Side-chain swaps in a minibinder against a Chloroflexota rhodanese domain

The target was a rhodanese domain-containing protein from an unclassified member of the Chloroflexota.

Target sequence: MSEEPFIELEPEEAATMLDEGRLTVIDVRQPYEYTSGHIEDATLVPIEGLYSFARSLAEQNLAKDAPIMFVCAVGQRSAAAAEVAAIAGFTSVYNLAGGMSNWTYTGLPVVRGN

Starting binder sequence: LEEKVKEFRELFYKYKGLFKGASARAIKRAYKDFLRRGRKLLKEVQKAGREELAEEVKYWRIMFVQLYLDFLEANN

Predicted complex (target, then binder):
């Protein structure tokens, strides 16, 4: 049993879960990062402070047991977002290991724009 | 329970002081300890139906996550 409030996903694991319709993806980067390349269907919810991020996350109206993966550039900001989600009561929380950097290096698909 | 939440708030400031000169290892231990204590306190406060206190405990936990993230980003 894991002691961590969230699970790190490698890009191929994440892609499999996405293909199976088993993940909601929250990209926590800034808009310019998102528009330059993001995971298809990722929702942009930027971190502008973790306390305000908790409110922004609540506004998404996601079920507390919904499987949610947080994404940033290298996995650090999104790990903090995952921690905040766990504090807020989300029970199926994931972080993309190595962020979009690792996703892109692995060769997985990226879309541009809003 | 109010007193326990007050002590938790005071612990936040005590641990925040470590960022002025403690090792990264000591800071990480304080981070994990604070989150663990916060999780236990939140459950206790929620079980007692004290929603105002529950929100305060969540606030201090989130603030410490922010503090730790800032530390990590400053040290790459």
């Amino acid at each position: 049993m894991s002691e961590e409030p969230f699970i790190e996903l490698e890009p191929e694991e994440a892609a499999t879960m996405l293909d199976e319709g088993r993940l909601t993806v929250i990209d926590v980067r800034q808009p310019y990062e998102y528009t330059s390349g993001h995971i298809e269907d990722a929702t942009l919810v930027p971190i502008e402070g973790l306390y305000s991020f908790a409110r922004s996350l609540a506004e998404q109206n996601l079920a507390k047991d919904a499987p949610i993966m947080f994404v940033c550039a290298v996995g650090q900001r999104s790990a903090a977002a995952a921690e905040v989600a766990a504090i807020a009561g989300f029970t199926s929380v994931y972080n993309l290991a190595g962020g979009m950097s690792n996703w892109t290096y692995t060769g997985l698909p990226v879309v541009r724009g809003n | 329970l109010e007193e326990k939440v007050k002590e938790f708030r005071e612990l936040f400031y005590k641990y925040k002081g470590l960022f002025k000169g403690a090792s990264a290892r000591a800071i990480k231990r304080a981070y994990k300890d604070f989150l663990r204590r916060g999780r236990k306190l939140l459950k206790e406060v929620q079980k007692a139906g004290r929603e105002e206190l529950a929100e305060e405990v969540k606030y201090w936990r989130i603030m410490f996550v922010q503090l730790y993230l800032d530390f990590l980003e400053a040290n790459n």

All structures and effects on binding described here were predicted by computation rather than measured.

Carrying R61W, the binder was predicted to bind less well than the starting design. R61, on its third helix, had rested against target I87. Tryptophan kept that contact and added a hydrogen bond to target E83, so the contacts alone did not explain the loss.

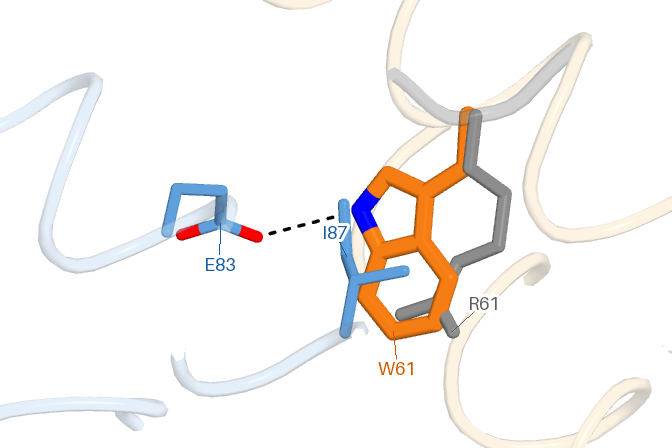
R61W beside target E83 and I87, with the old side chain in gray, the new one in orange and target residues in blue. The close-ups each come from a single predicted structure, whose polar contacts are dashed; the text follows the consensus of the predictions, so the two can differ.

With Y31S and L42M together, predicted binding improved, and this variant became the working design. Both positions lay on the binder's second helix, where Y31 had grazed target E83 and L42 had grazed target I87. Neither replacement made a steady target contact, leaving the gain unexplained and attributable to neither swap alone.

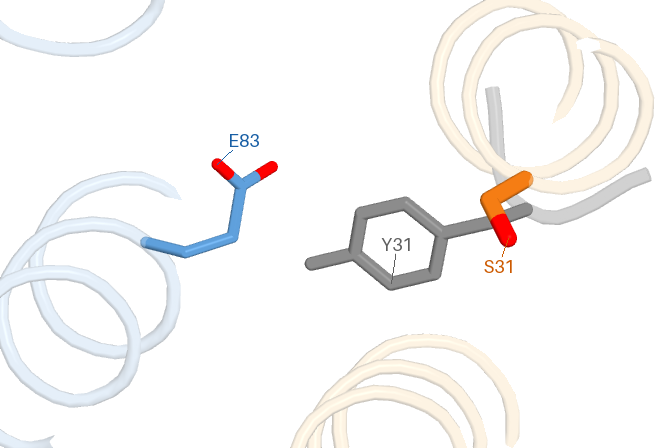
Y31S near target E83.

The L69R variant was expected to bind far less tightly than the working design. On the third helix, L69 had packed against target Q76, R77 and A80. Arginine retained A80 and hydrogen-bonded to the backbone of target Q76, but binder V65 lost A80 and binder L72 lost target Q76. A long, charged side chain probably fitted poorly here, especially beside the like charge of R77.

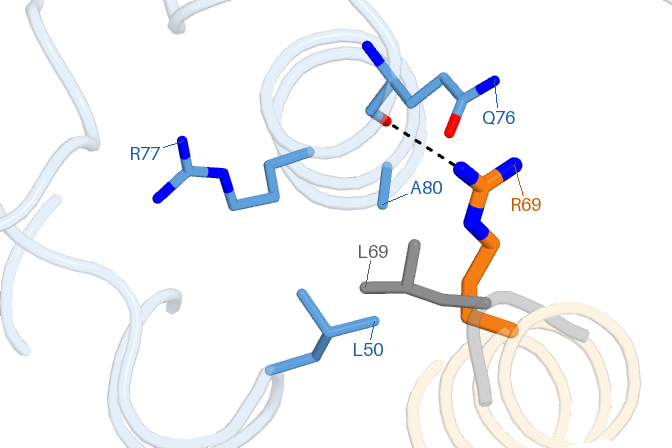
L69R with target L50, Q76, R77 and A80.

Carrying K58Q and R61K, the binder was impaired in predicted binding. Both third-helix positions lay against target I87 before and after the swaps. Each side chain became shorter and one positive charge was removed, but the unchanged contacts did not show which swap was responsible.

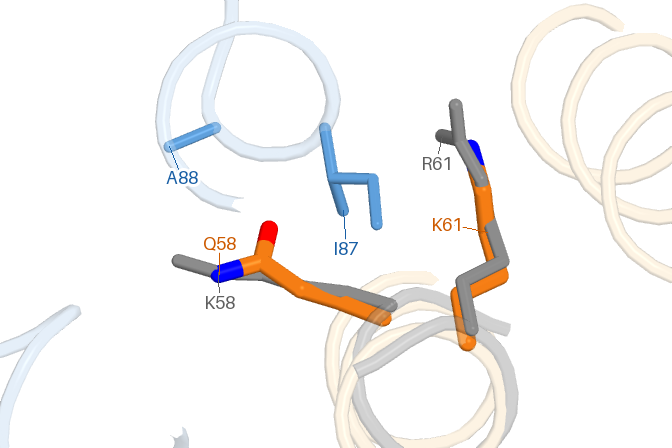
K58Q and R61K beside target I87 and A88.

Modelled binding worsened with L72Y and E73D, near the end of the third helix. Tyrosine packed against target Q76, as leucine had, while the shorter aspartate gave up the faint contacts of E73 with target Q76 and R77. The loss may have reflected either the bulkier ring or the withdrawal of an acid from R77.

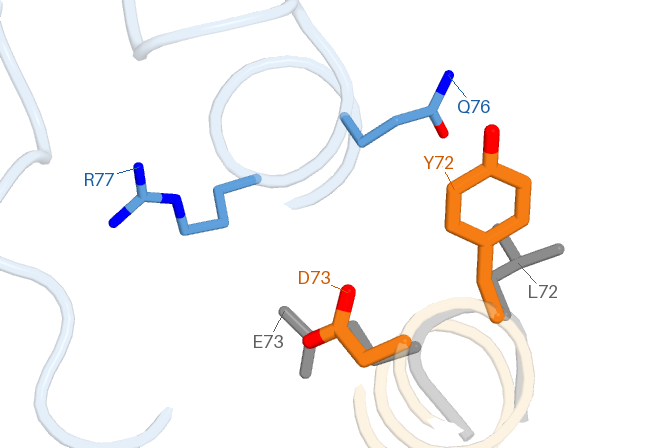
L72Y and E73D beside target Q76 and R77.

The I62L variant was predicted to bind far more weakly than the working design. I62, midway along the third helix, had packed against target L50, Y51, V84 and I87; leucine kept only L50 and I87. Binder Y59, V65 and L69 lost target Y51, A80 and R77, respectively, although binder R39 gained target P5 and L69 gained target I47. Since leucine and isoleucine are equal in size, this hydrophobic patch appeared sensitive to where the side chain branched.

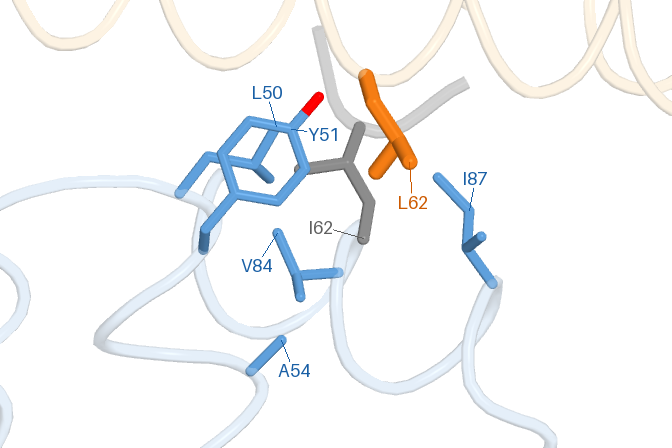
I62L among target L50, Y51, A54, V84 and I87.

Carrying R61M, the binder was improved in predicted binding, and the swap was kept. Methionine lay against target I87, as arginine had, and binder M42 now packed there too. A flexible, uncharged side chain plausibly suited this nonpolar residue better than either charged arginine or the rigid tryptophan ring.

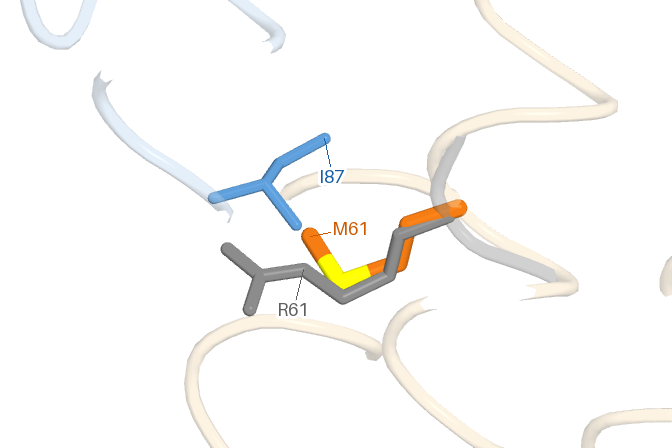
R61M against target I87.

Computed binding held roughly steady with K58M, which was not carried forward. Methionine took over the contact of lysine with target I87, while binder M42 lost its own. The hydrocarbon portion of lysine may already have supplied the packing that this position needed.

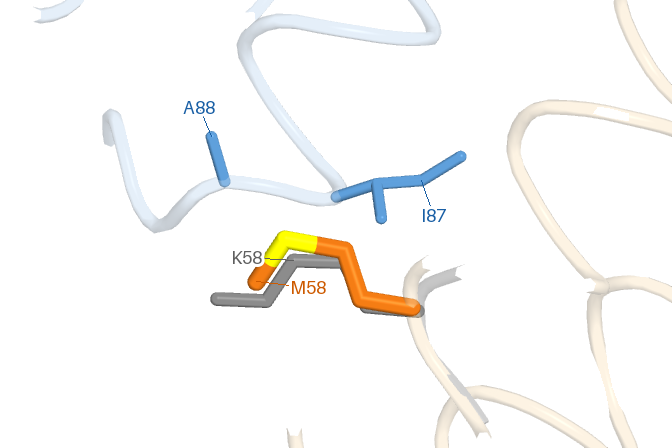
K58M beside target I87 and A88.

The variant combining M42L and N76Q was expected to bind more tightly than the working design, and replaced it. The restored L42 only brushed target I87, against which methionine had packed. At the binder's C-terminus, position 76 barely reached target Q76 as either asparagine or glutamine. These contacts neither explained the gain nor separated the two swaps.

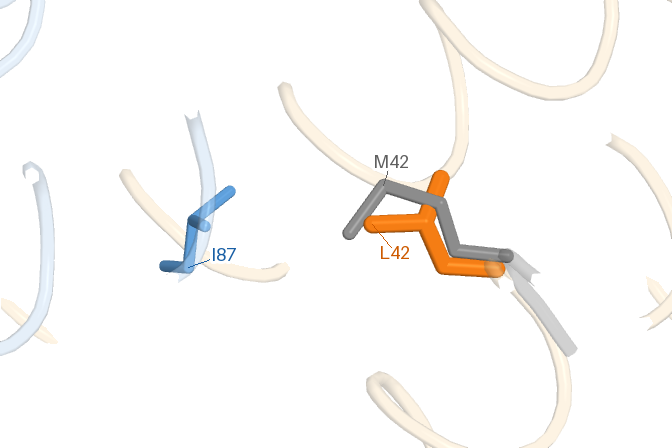
M42L near target I87.

Carrying L35Y and L69K, the binder was greatly impaired in predicted binding. L35, on the second helix, had packed against target E83, which tyrosine scarcely reached. K69 kept target A80 but lost target Q76 and R77. The salt bridge from binder R39 to E83 also disappeared, as did the packing of binder L72 on target Q76. The result echoed L69R, although L35Y may have contributed.

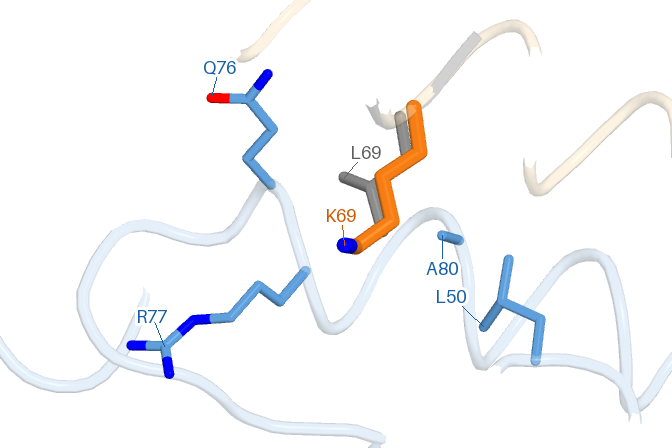
L69K with target L50, Q76, R77 and A80.

Predicted binding fell sharply with M61R and L69R. R61 still lay against target I87, and R69 again kept target A80 while trading its other packing for a hydrogen bond to the backbone of target Q76. Binder V65 and L72 lost the same contacts as under L69R alone, and the R39 salt bridge broke. Both swaps ran against earlier single-swap results, so both probably carried a cost.

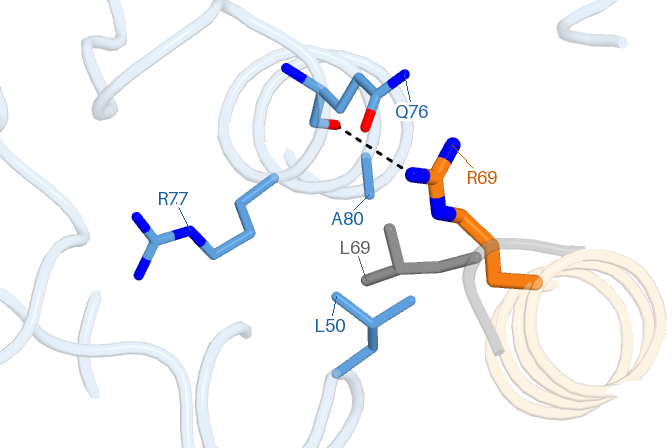
L69R beside target L50, Q76, R77 and A80.

The R36E variant was expected to bind about as tightly as the working design, and was set aside. R36, on the second helix, had only skimmed target E3, and glutamate made no steady target contact. Tolerance of a charge reversal suggested that this position was peripheral.

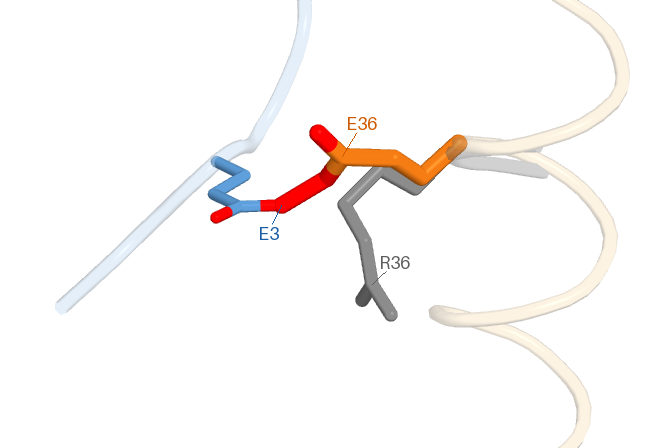
R36E near target E3.

Carrying Q66K and D70E, the binder was weakened in modelled binding. Q66, on the third helix, had packed against target L50 and hydrogen-bonded to its backbone. Lysine lost the bond and made only glancing contact. Position 70 had no steady target contact with either acid, so the missing glutamine amide was the likelier cause, though it was not tested alone.

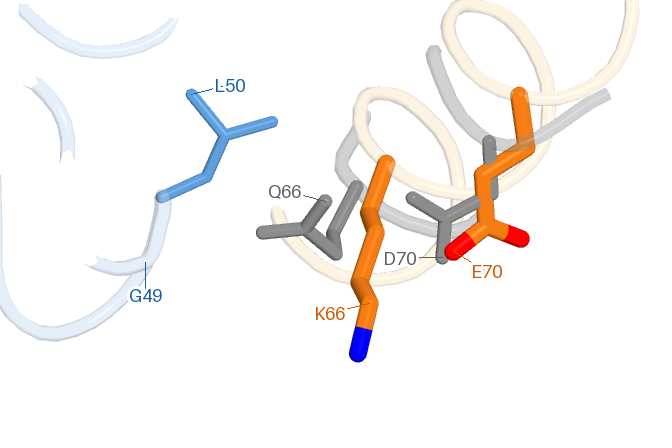
Q66K and D70E near target G49 and L50.

Predicted binding worsened with M61I. Isoleucine stayed against target I87, and binder L42 and R36 gained packing on target I87 and E3, respectively. However, binder I62 lost target V84 and binder L69 lost target A80. Hydrophobicity alone was apparently insufficient at position 61, where a stiff, β-branched side chain may have shifted the helix on the target.

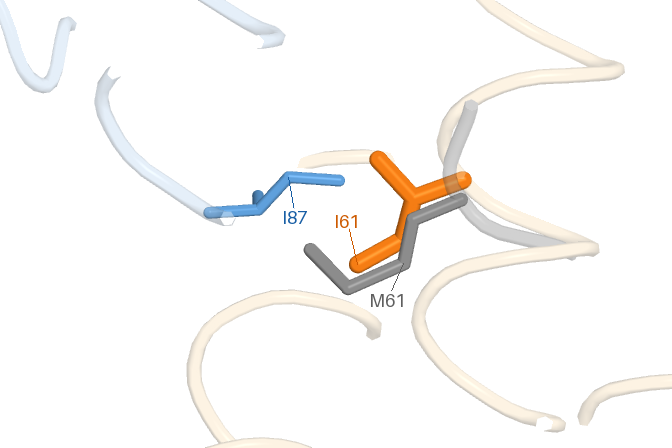
M61I against target I87.

The variant with Y59K and L69S was predicted to bind less tightly than the working design. On the third helix, K59 still met target Y51, though without an aromatic ring. S69 barely reached target A80 and lost target Q76 and R77. Serine was presumably too small and polar to replace leucine, but the effect of Y59K could not be separated.

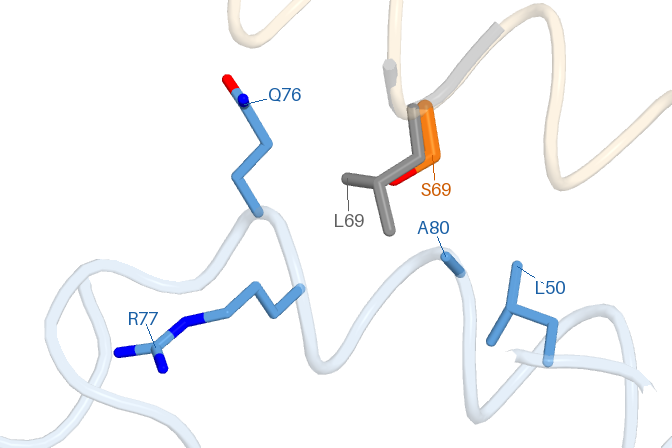
L69S with target L50, Q76, R77 and A80.

Carrying V65N and Q66R, the binder fared far worse in predicted binding, and could not be placed on the target with confidence. V65, on the third helix, had packed against target L50, A80 and E83, next to the backbone hydrogen bond made by binder Q66. New contacts could not be assigned, but putting a polar group on this largely nonpolar surface and removing the glutamine were both plausible causes.

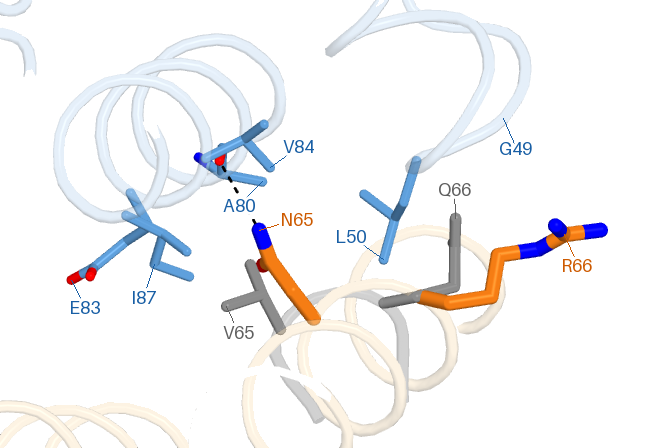
V65N and Q66R with target G49, L50, A80, E83, V84 and I87.

Computed binding dropped steeply with L35F and K58Y. F35 gave up the packing of leucine on target E83 and only grazed target I87, while Y58 kept I87 and added target A88. Binder I62 lost I87, and binder R39 lost its salt bridge to E83. One or both rings may have crowded out these interactions; the bridge had also vanished in the variant containing L35Y.

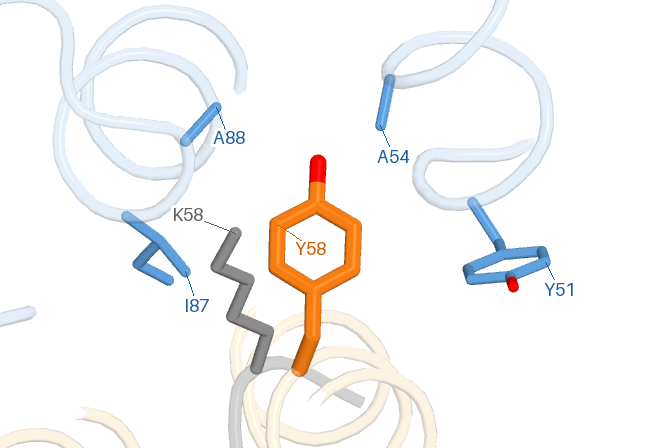
K58Y with target Y51, A54, I87 and A88.

The best design overall was the one obtained with M42L and N76Q. It differed from the start by Y31S, R61M and N76Q, position 42 having returned to leucine. It was predicted to bind far better than the starting design, with a confidently modelled interface.

Final binder sequence: LEEKVKEFRELFYKYKGLFKGASARAIKRASKDFLRRGRKLLKEVQKAGREELAEEVKYWMIMFVQLYLDFLEANQ

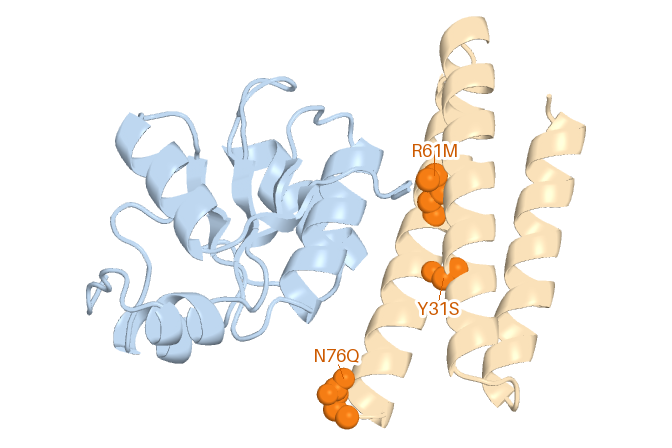
The final complex, with the target in pale blue, the binder in pale orange and side chains differing from the start as orange spheres.

Taken together, the predictions favored a binder whose third helix laid closely fitting aliphatic side chains on the target: I62 against L50, Y51, V84 and I87, V65 against L50, A80 and E83, and L69 against Q76, R77 and A80. Beside target I87, flexible methionine was preferred at binder position 61, while position 58 accepted lysine or methionine. The favored design also kept binder Q66 for its hydrogen bond to the target L50 backbone, Y59 against target Y51, and L72 against target Q76. From the second helix, L35 packed on target E83, and R39 formed a salt bridge with it while contacting target P5 and the backbone of E3.

The clearest changes to avoid were leucine at binder position 62, arginine at 69, and a return to arginine, tryptophan or isoleucine in place of methionine at 61. On the weaker evidence of paired swaps, the predictions also disfavored lysine or serine at 69, a polar residue at 65, basic residues at 66 and aromatic rings at 35. An added hydrogen bond or contact was not enough to improve predicted binding when the central packing was disturbed.